Target, Exosporium protein D: MADYFYKDGKKYYKNQSHSNNQKNNCFIETHTIAGSAENANGNIPVSVFLETTAPQTVFEDFTNNHNKTLIQLFVVGMSAPVQVTILTRRSNVPITTTLQPVQTKIFQVEDFQSLTLTKQEGSTSVVSLFVQKTFCICCNDNNDSCDKYYHECN

Starting nanobody, numbered sequentially along the chain like the target: EVQLQASGGGLVQAGGSLRLSCAASGSTSGIFYRAWYRQSPGKERELVAKSFNGKTSYADSVKGRFTISNDAAKNTVDLQMNSLKPEDTAVYYCNAYVSRRRGDLFDYDEVWGQGTQVTVSS

Folding the sequences together gives this model.
């Protein structure tokens, strides 16, 4: 069983296995969701339109890896307020909060499962989102294939 | 830093047309939302038209009469207003939201231009 940690901004592989004939290399991978519709610098985050009060699940994680997921949300001005619901595999209790227009909120969660946005009554809401997922992948040195789903780094 | 300058307002007869222009200057690469708002005396500022991520949206009262468009070469967002009515009389404001990367996160700024008066006579 492998765990990984950030300590002082450095990735640690808690339990990296090495054998004489087969070496397993584990590394920390980070996937970032950020959009640039107008430039190559990635300065424009992904945005969603919420036109009705129906809940919209805007990001789901179908992997079964242990991850740390950072989520930044911003609600554009003159939007109706937006309820945020975050599910994780670590708890049966959803994280919920309501964002007002021109409000930014940052979440960091373990084992992220889904992000659902629900517009309150009023005008169309525009929400910018940024999601960064950090997890571990382990590869066999003598094999060109890697285990592409999360395992604890050992 | 982003600055916005609105222009093109004036006096026009009912049924006429005007084109408003909002020029953006400064560090404009992070602009991801542009909009036109208007404010009549005694009322709160209301959305007229917005543009983001290639999509446009309009207030019901102006659909079919107003068109928002971007000109990337001039770095402007324009509002073409046709079939103007006295009810369209207001101060019109352009607005933008700007994002910038800061480490692993974004900073967001709200930017407003100065208003331009549109007066539609009956």

The site is a face of target strands carrying F49, Q72, F74, S128, F130 and Q132, bordered by loops containing N41 to P45 and V76 to M78. The nanobody's CDR2 lies against target F49, while CDR1 and CDR3 reach across the strands and loops. All structures and binding effects here are computed, with each verdict reflecting a prediction about the interface rather than a measurement.

## Mutant 1: S57I and F106Y

With S57I and F106Y, the modelled interface improves. In CDR2, serine only grazes target F49, whereas isoleucine packs against its ring. In CDR3, Y106 keeps the phenylalanine's contacts and adds a hydrogen bond to the backbone of target G35. Binder K55 also gains a salt bridge with target E51. Either swap could be responsible, and both enter the baseline, the best design so far.

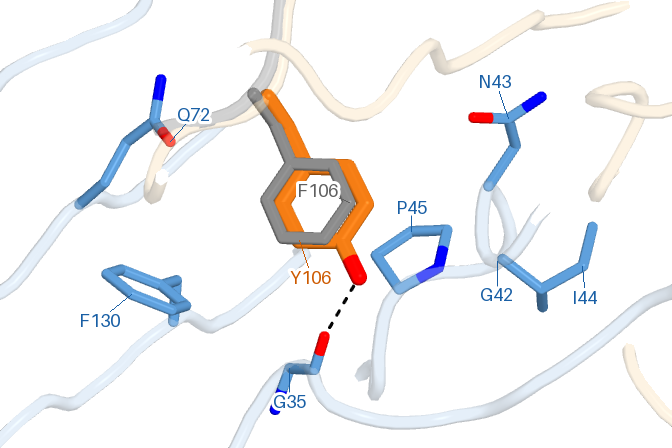
F106Y near target G35, P45 and F130, with the old side chain gray, the new one orange and target residues blue. In every panel, a dashed line is a polar contact in that particular model; the description keeps to bonds found in a majority of the models.

## Mutant 2: I31V

I31V is predicted to diminish binding sharply. The CDR1 isoleucine scarcely reaches target I44, yet the valine mutant has no reliable docked structure. So marginal a contact does not explain the result.

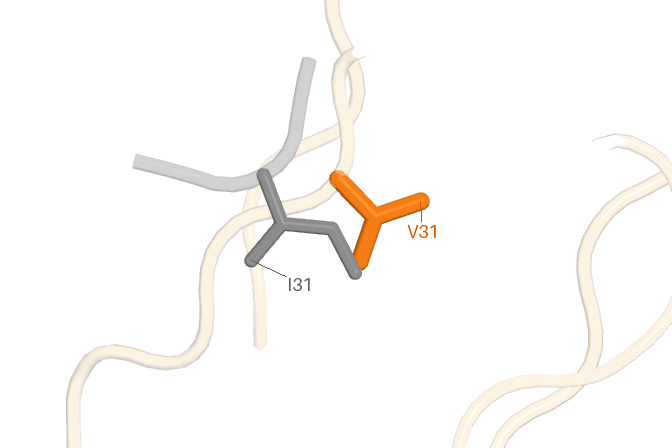
I31V laid onto the baseline pose, with no target residue near enough to draw.

## Mutant 3: S29R and Y33L

Under S29R and Y33L, the modelled interface deteriorates severely. In baseline CDR1, S29 makes a backbone hydrogen bond with target N39, and Y33 rests on target V76. The mutant cannot be placed confidently, so the cause is unresolved.

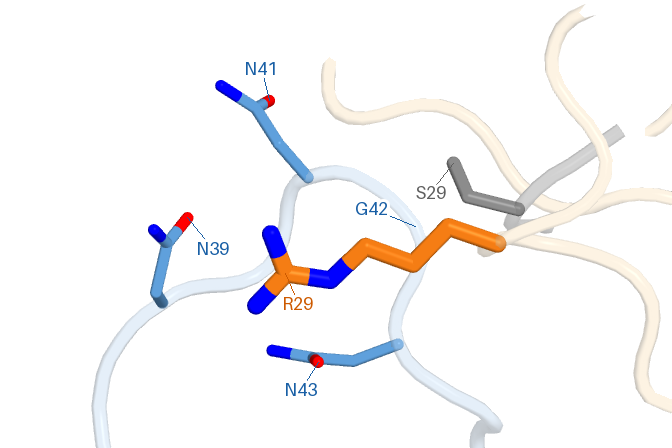
S29R beside target N39, N41, G42 and N43.

## Mutant 4: S29R, I31V and K50M

Together, S29R, I31V and K50M are predicted to boost binding. R29 trades the bond to target N39 for packing on N41 and G42, while V31 remains peripheral. In CDR2, M50 meets target F49 as lysine did, but without a charge, which may suit that nonpolar ring. No swap earns sole credit, though the earlier setbacks involving S29R and I31V suggest that context matters. All three are carried forward.

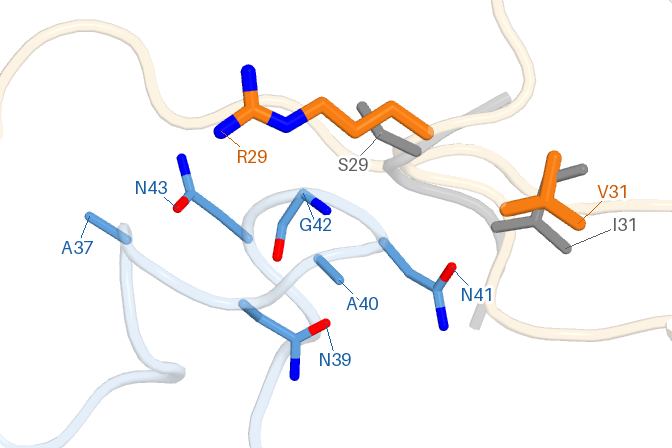
S29R and I31V by the target loop from A37 to N43.

## Mutant 5: D104L and Y106L

The modelled interface deteriorates with D104L and Y106L. Leucine at CDR3 position 104 can hydrogen bond to target Q132 only through its backbone, and it no longer contacts F130. L106 still covers target P45 and F130 but loses the bond to G35. These polar groups may matter, and the baseline keeps them.

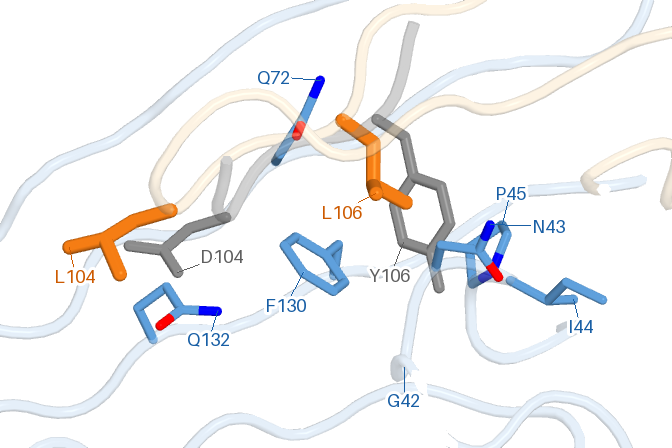
Y106L and D104L near target P45, F130 and Q132.

## Mutant 6: Y33W

Y33W leaves predicted binding about the same. Tryptophan extends the contact from target V76 to M78 and V126, while binder R29 leaves target N41. The extra bulk brings no evident net benefit and is not kept.

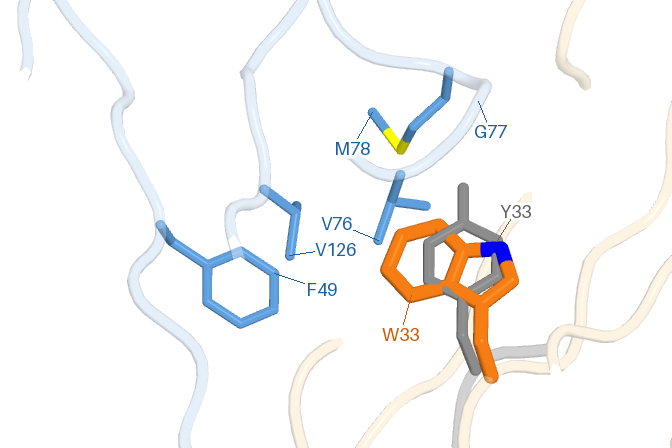
Y33W among target V76, M78 and V126.

## Mutant 7: F32W, M50H and F52E

The modelled interface holds level after F32W, M50H and F52E. In CDR1, W32 spreads beyond target I44 and P45 to F74, V76 and S128. H50 stays on target F49, as does E52, which hydrogen bonds to S47 but gives up V126. Gains and losses may cancel, and the baseline stands.

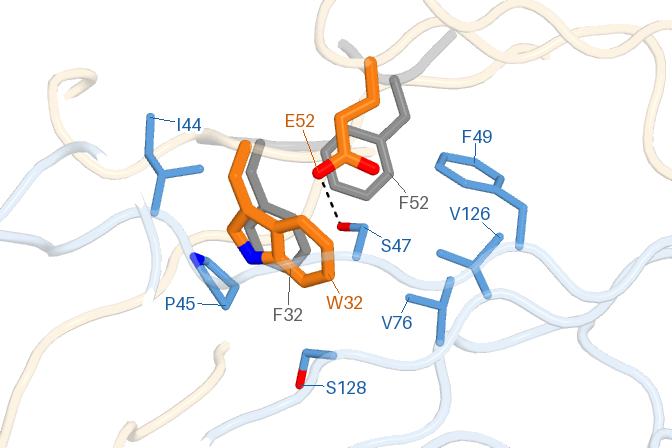
F32W and F52E near target P45, S47, F49 and V76.

## Mutant 8: S99M and Y106F

S99M with Y106F is predicted to diminish binding. Both CDR3 swaps remove a hydroxyl, and the hydrogen bonds to the target backbone at N43 and G35 disappear. The new side chains pack on target I44 and P45, while binder F32 loses both. Added nonpolar contact here seems poor compensation.

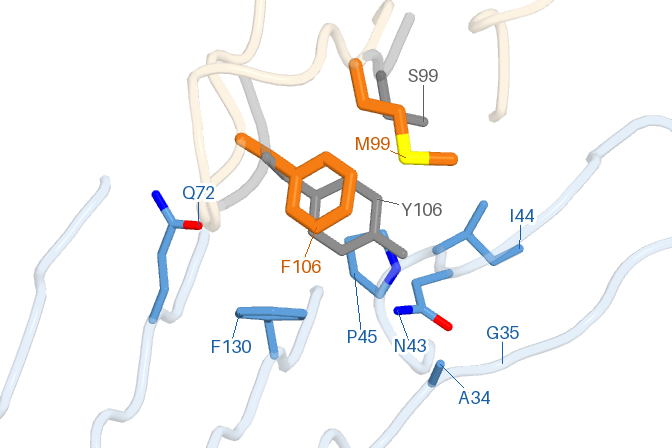
Y106F and S99M near target G35, N43, I44 and P45.

## Mutant 9: I57S, Y97L and Y108Q

I57S, Y97L and Y108Q cause a steep fall in predicted binding. In the baseline, I57 packs on target F49 and T124, and both CDR3 tyrosines lie against F74, with Y97 also bonding to the G77 backbone. No dependable pose emerges, plausibly because so much packing surface is removed at once.

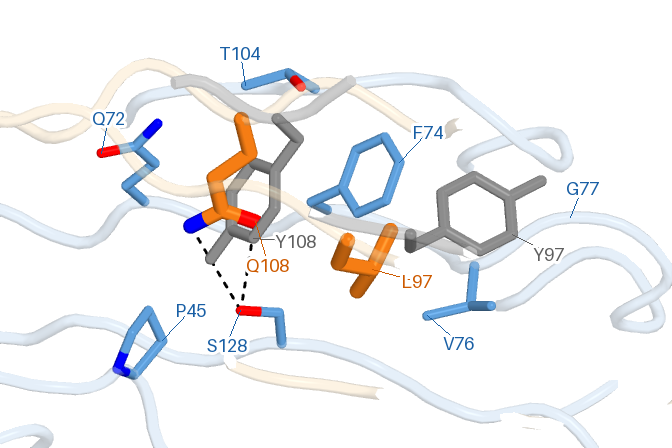
Y108Q and Y97L around target P45, F74, V76 and G77.

## Mutant 10: V31L and Y108S

With V31L and Y108S, the modelled interface deteriorates greatly. V31 only brushes target N41, whereas Y108 spans target P45, F74 and S128, a patch too broad for serine. That makes Y108S the likelier cause, although the pose is uncertain and position 31 has already proved sensitive.

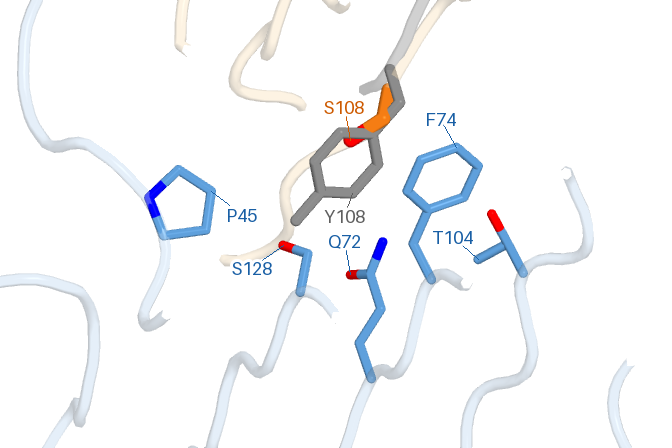
Y108S facing target P45, F74 and S128.

## Mutant 11: K55L and D104S

Predicted binding drops heavily with K55L and D104S. CDR2 position 55 loses both target F49 and the salt bridge to E51, and ends up grazing S128. S104 makes no stable contact where aspartate engaged target F130 and Q132. The two charged residues may help position the nanobody.

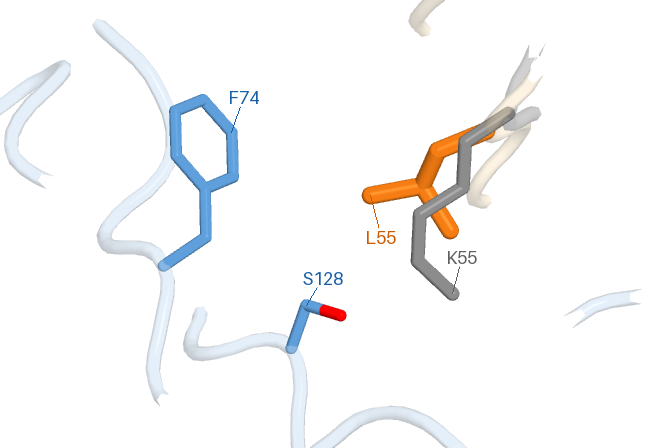
K55L near target F74 and S128, with the old binder laid onto the new pose.

## Mutant 12: R29S, Y33I and Y106S

R29S, Y33I and Y106S make the modelled interface deteriorate badly. The replaced residues contact target N41 and G42, V76, and P45 and F130, respectively. Serine cannot supply the ring or reach of Y106, but with no trustworthy pose, the blame cannot be apportioned.

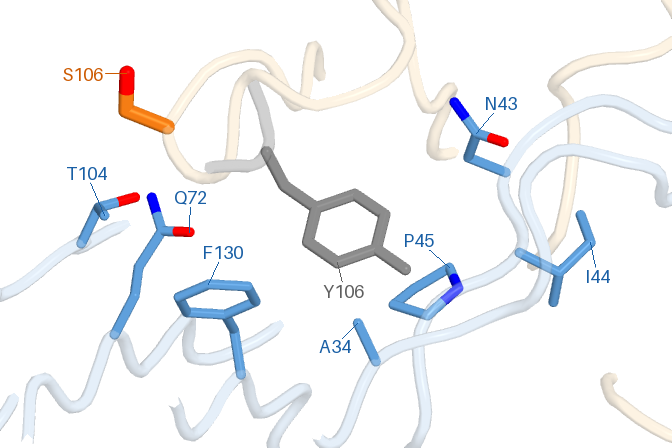
Y106S laid onto the baseline pose, near target P45, Q72 and F130.

## Mutant 13: Y33L

On its own, Y33L is predicted to boost binding. Leucine packs on target V76 just as tyrosine does, so the contacts do not explain the gain. A compact aliphatic side chain may suit the valine, but only in some settings, since this swap was also part of mutant 3. L33 joins the baseline.

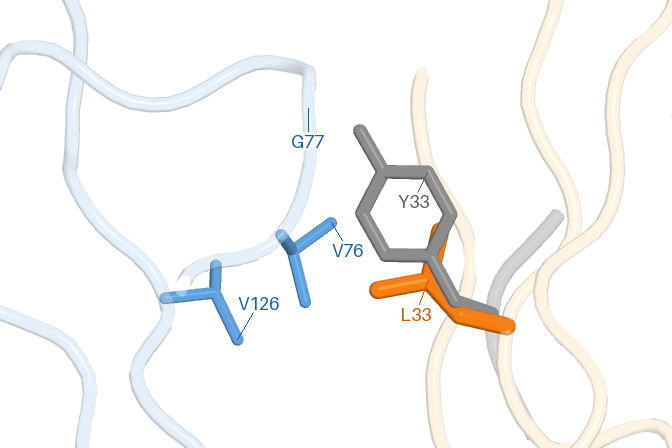
Y33L beside target V76, G77 and V126.

## Mutant 14: Y97I, S99E and D104H

The modelled interface deteriorates drastically under Y97I, S99E and D104H. These CDR3 swaps replace the hydrogen-bonding partners of target G77, N43 and Q132, and remove a ring lying on F74 and V76. The mutant's placement is unreliable, and any of them could contribute.

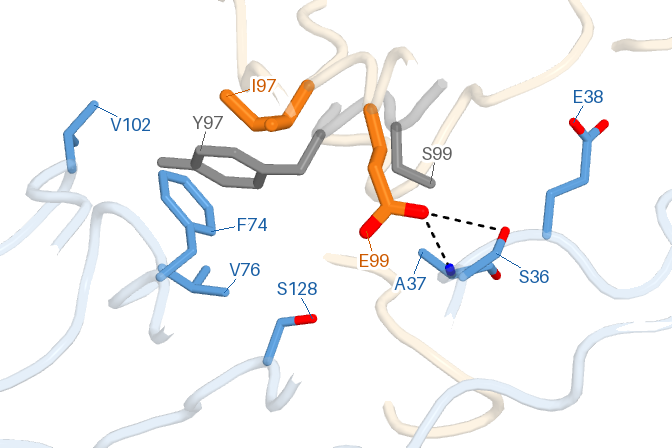
Y97I and S99E, with target E38, F74 and V76 among the residues drawn.

## Mutant 15: S99G, D104S and Y108N

Combining S99G, D104S and Y108N is predicted to diminish binding greatly. Each shortens a side chain, at positions facing target N43, Q132 and F74, respectively. No convincing pose results, perhaps because CDR3 loses polar anchors and aromatic packing together.

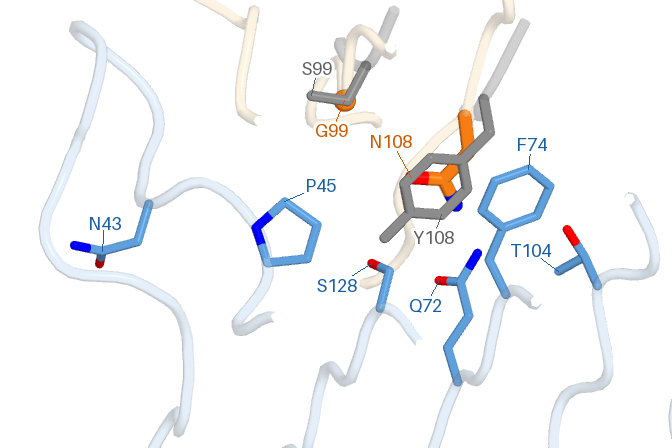
Y108N and S99G near target N43, P45, F74 and S128.

## Mutant 16: Y108T

Y108T alone makes the modelled interface deteriorate sharply. Threonine retains target F74 but loses P45 and S128. Further off, binder F32 leaves target P45 and M50 leaves F49. This isolated swap suggests that the tyrosine helps seat the whole nanobody, consistent with the results for glutamine, serine and asparagine here.

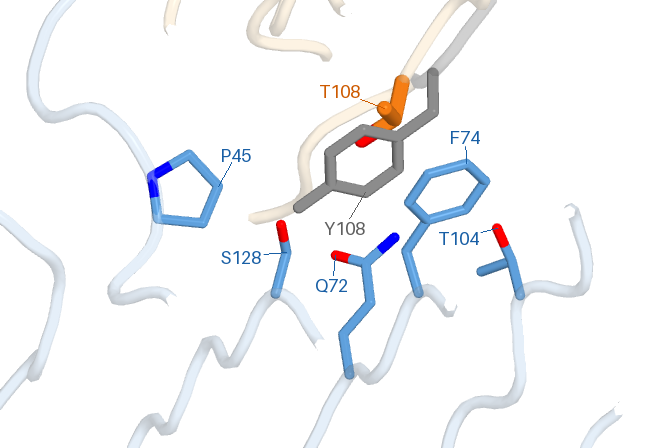
Y108T opposite target P45, F74 and S128.

## What the predictions favor

The best design is mutant 13, which carries S29R, I31V, Y33L, K50M, S57I and F106Y. Its interface is confidently modelled, and its predicted binding is far better than that of the starting nanobody.

Final sequence: EVQLQASGGGLVQAGGSLRLSCAASGSTRGVFLRAWYRQSPGKERELVAMSFNGKTIYADSVKGRFTISNDAAKNTVDLQMNSLKPEDTAVYYCNAYVSRRRGDLYDYDEVWGQGTQVTVSS

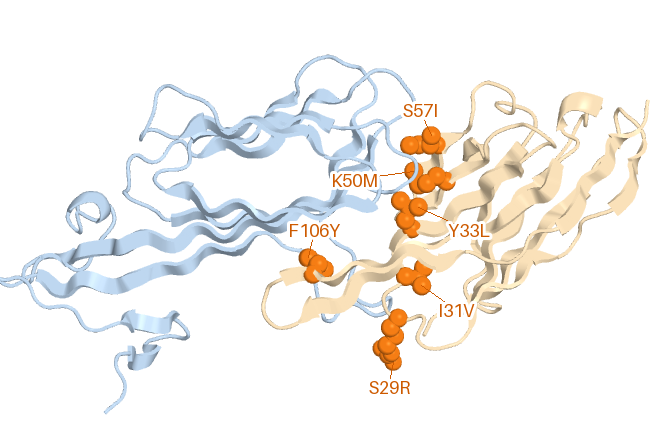
The final complex, with the target pale blue, the binder pale orange and side chains that differ from the start as orange spheres.

The predictions favor broad aromatic cover of target P45, F74 and F130. The clearest case is binder Y108, supported by Y97 and Y106, which also hydrogen bond to the target backbone. Around target F49, V76 and M78, they favor nonpolar side chains such as binder L33, M50 and I57, while enlarging position 33 offers no clear gain.

At the edges, the favored design keeps binder K55 paired with target E51, S99 with the N43 backbone, and D104 with Q132, although none of these was tested alone. The changes to avoid are small polar replacements for the CDR3 tyrosines and the exchange of these polar anchors for nonpolar bulk. CDR1 swaps need checking in each new background, because their predicted effects depend on the surrounding sequence.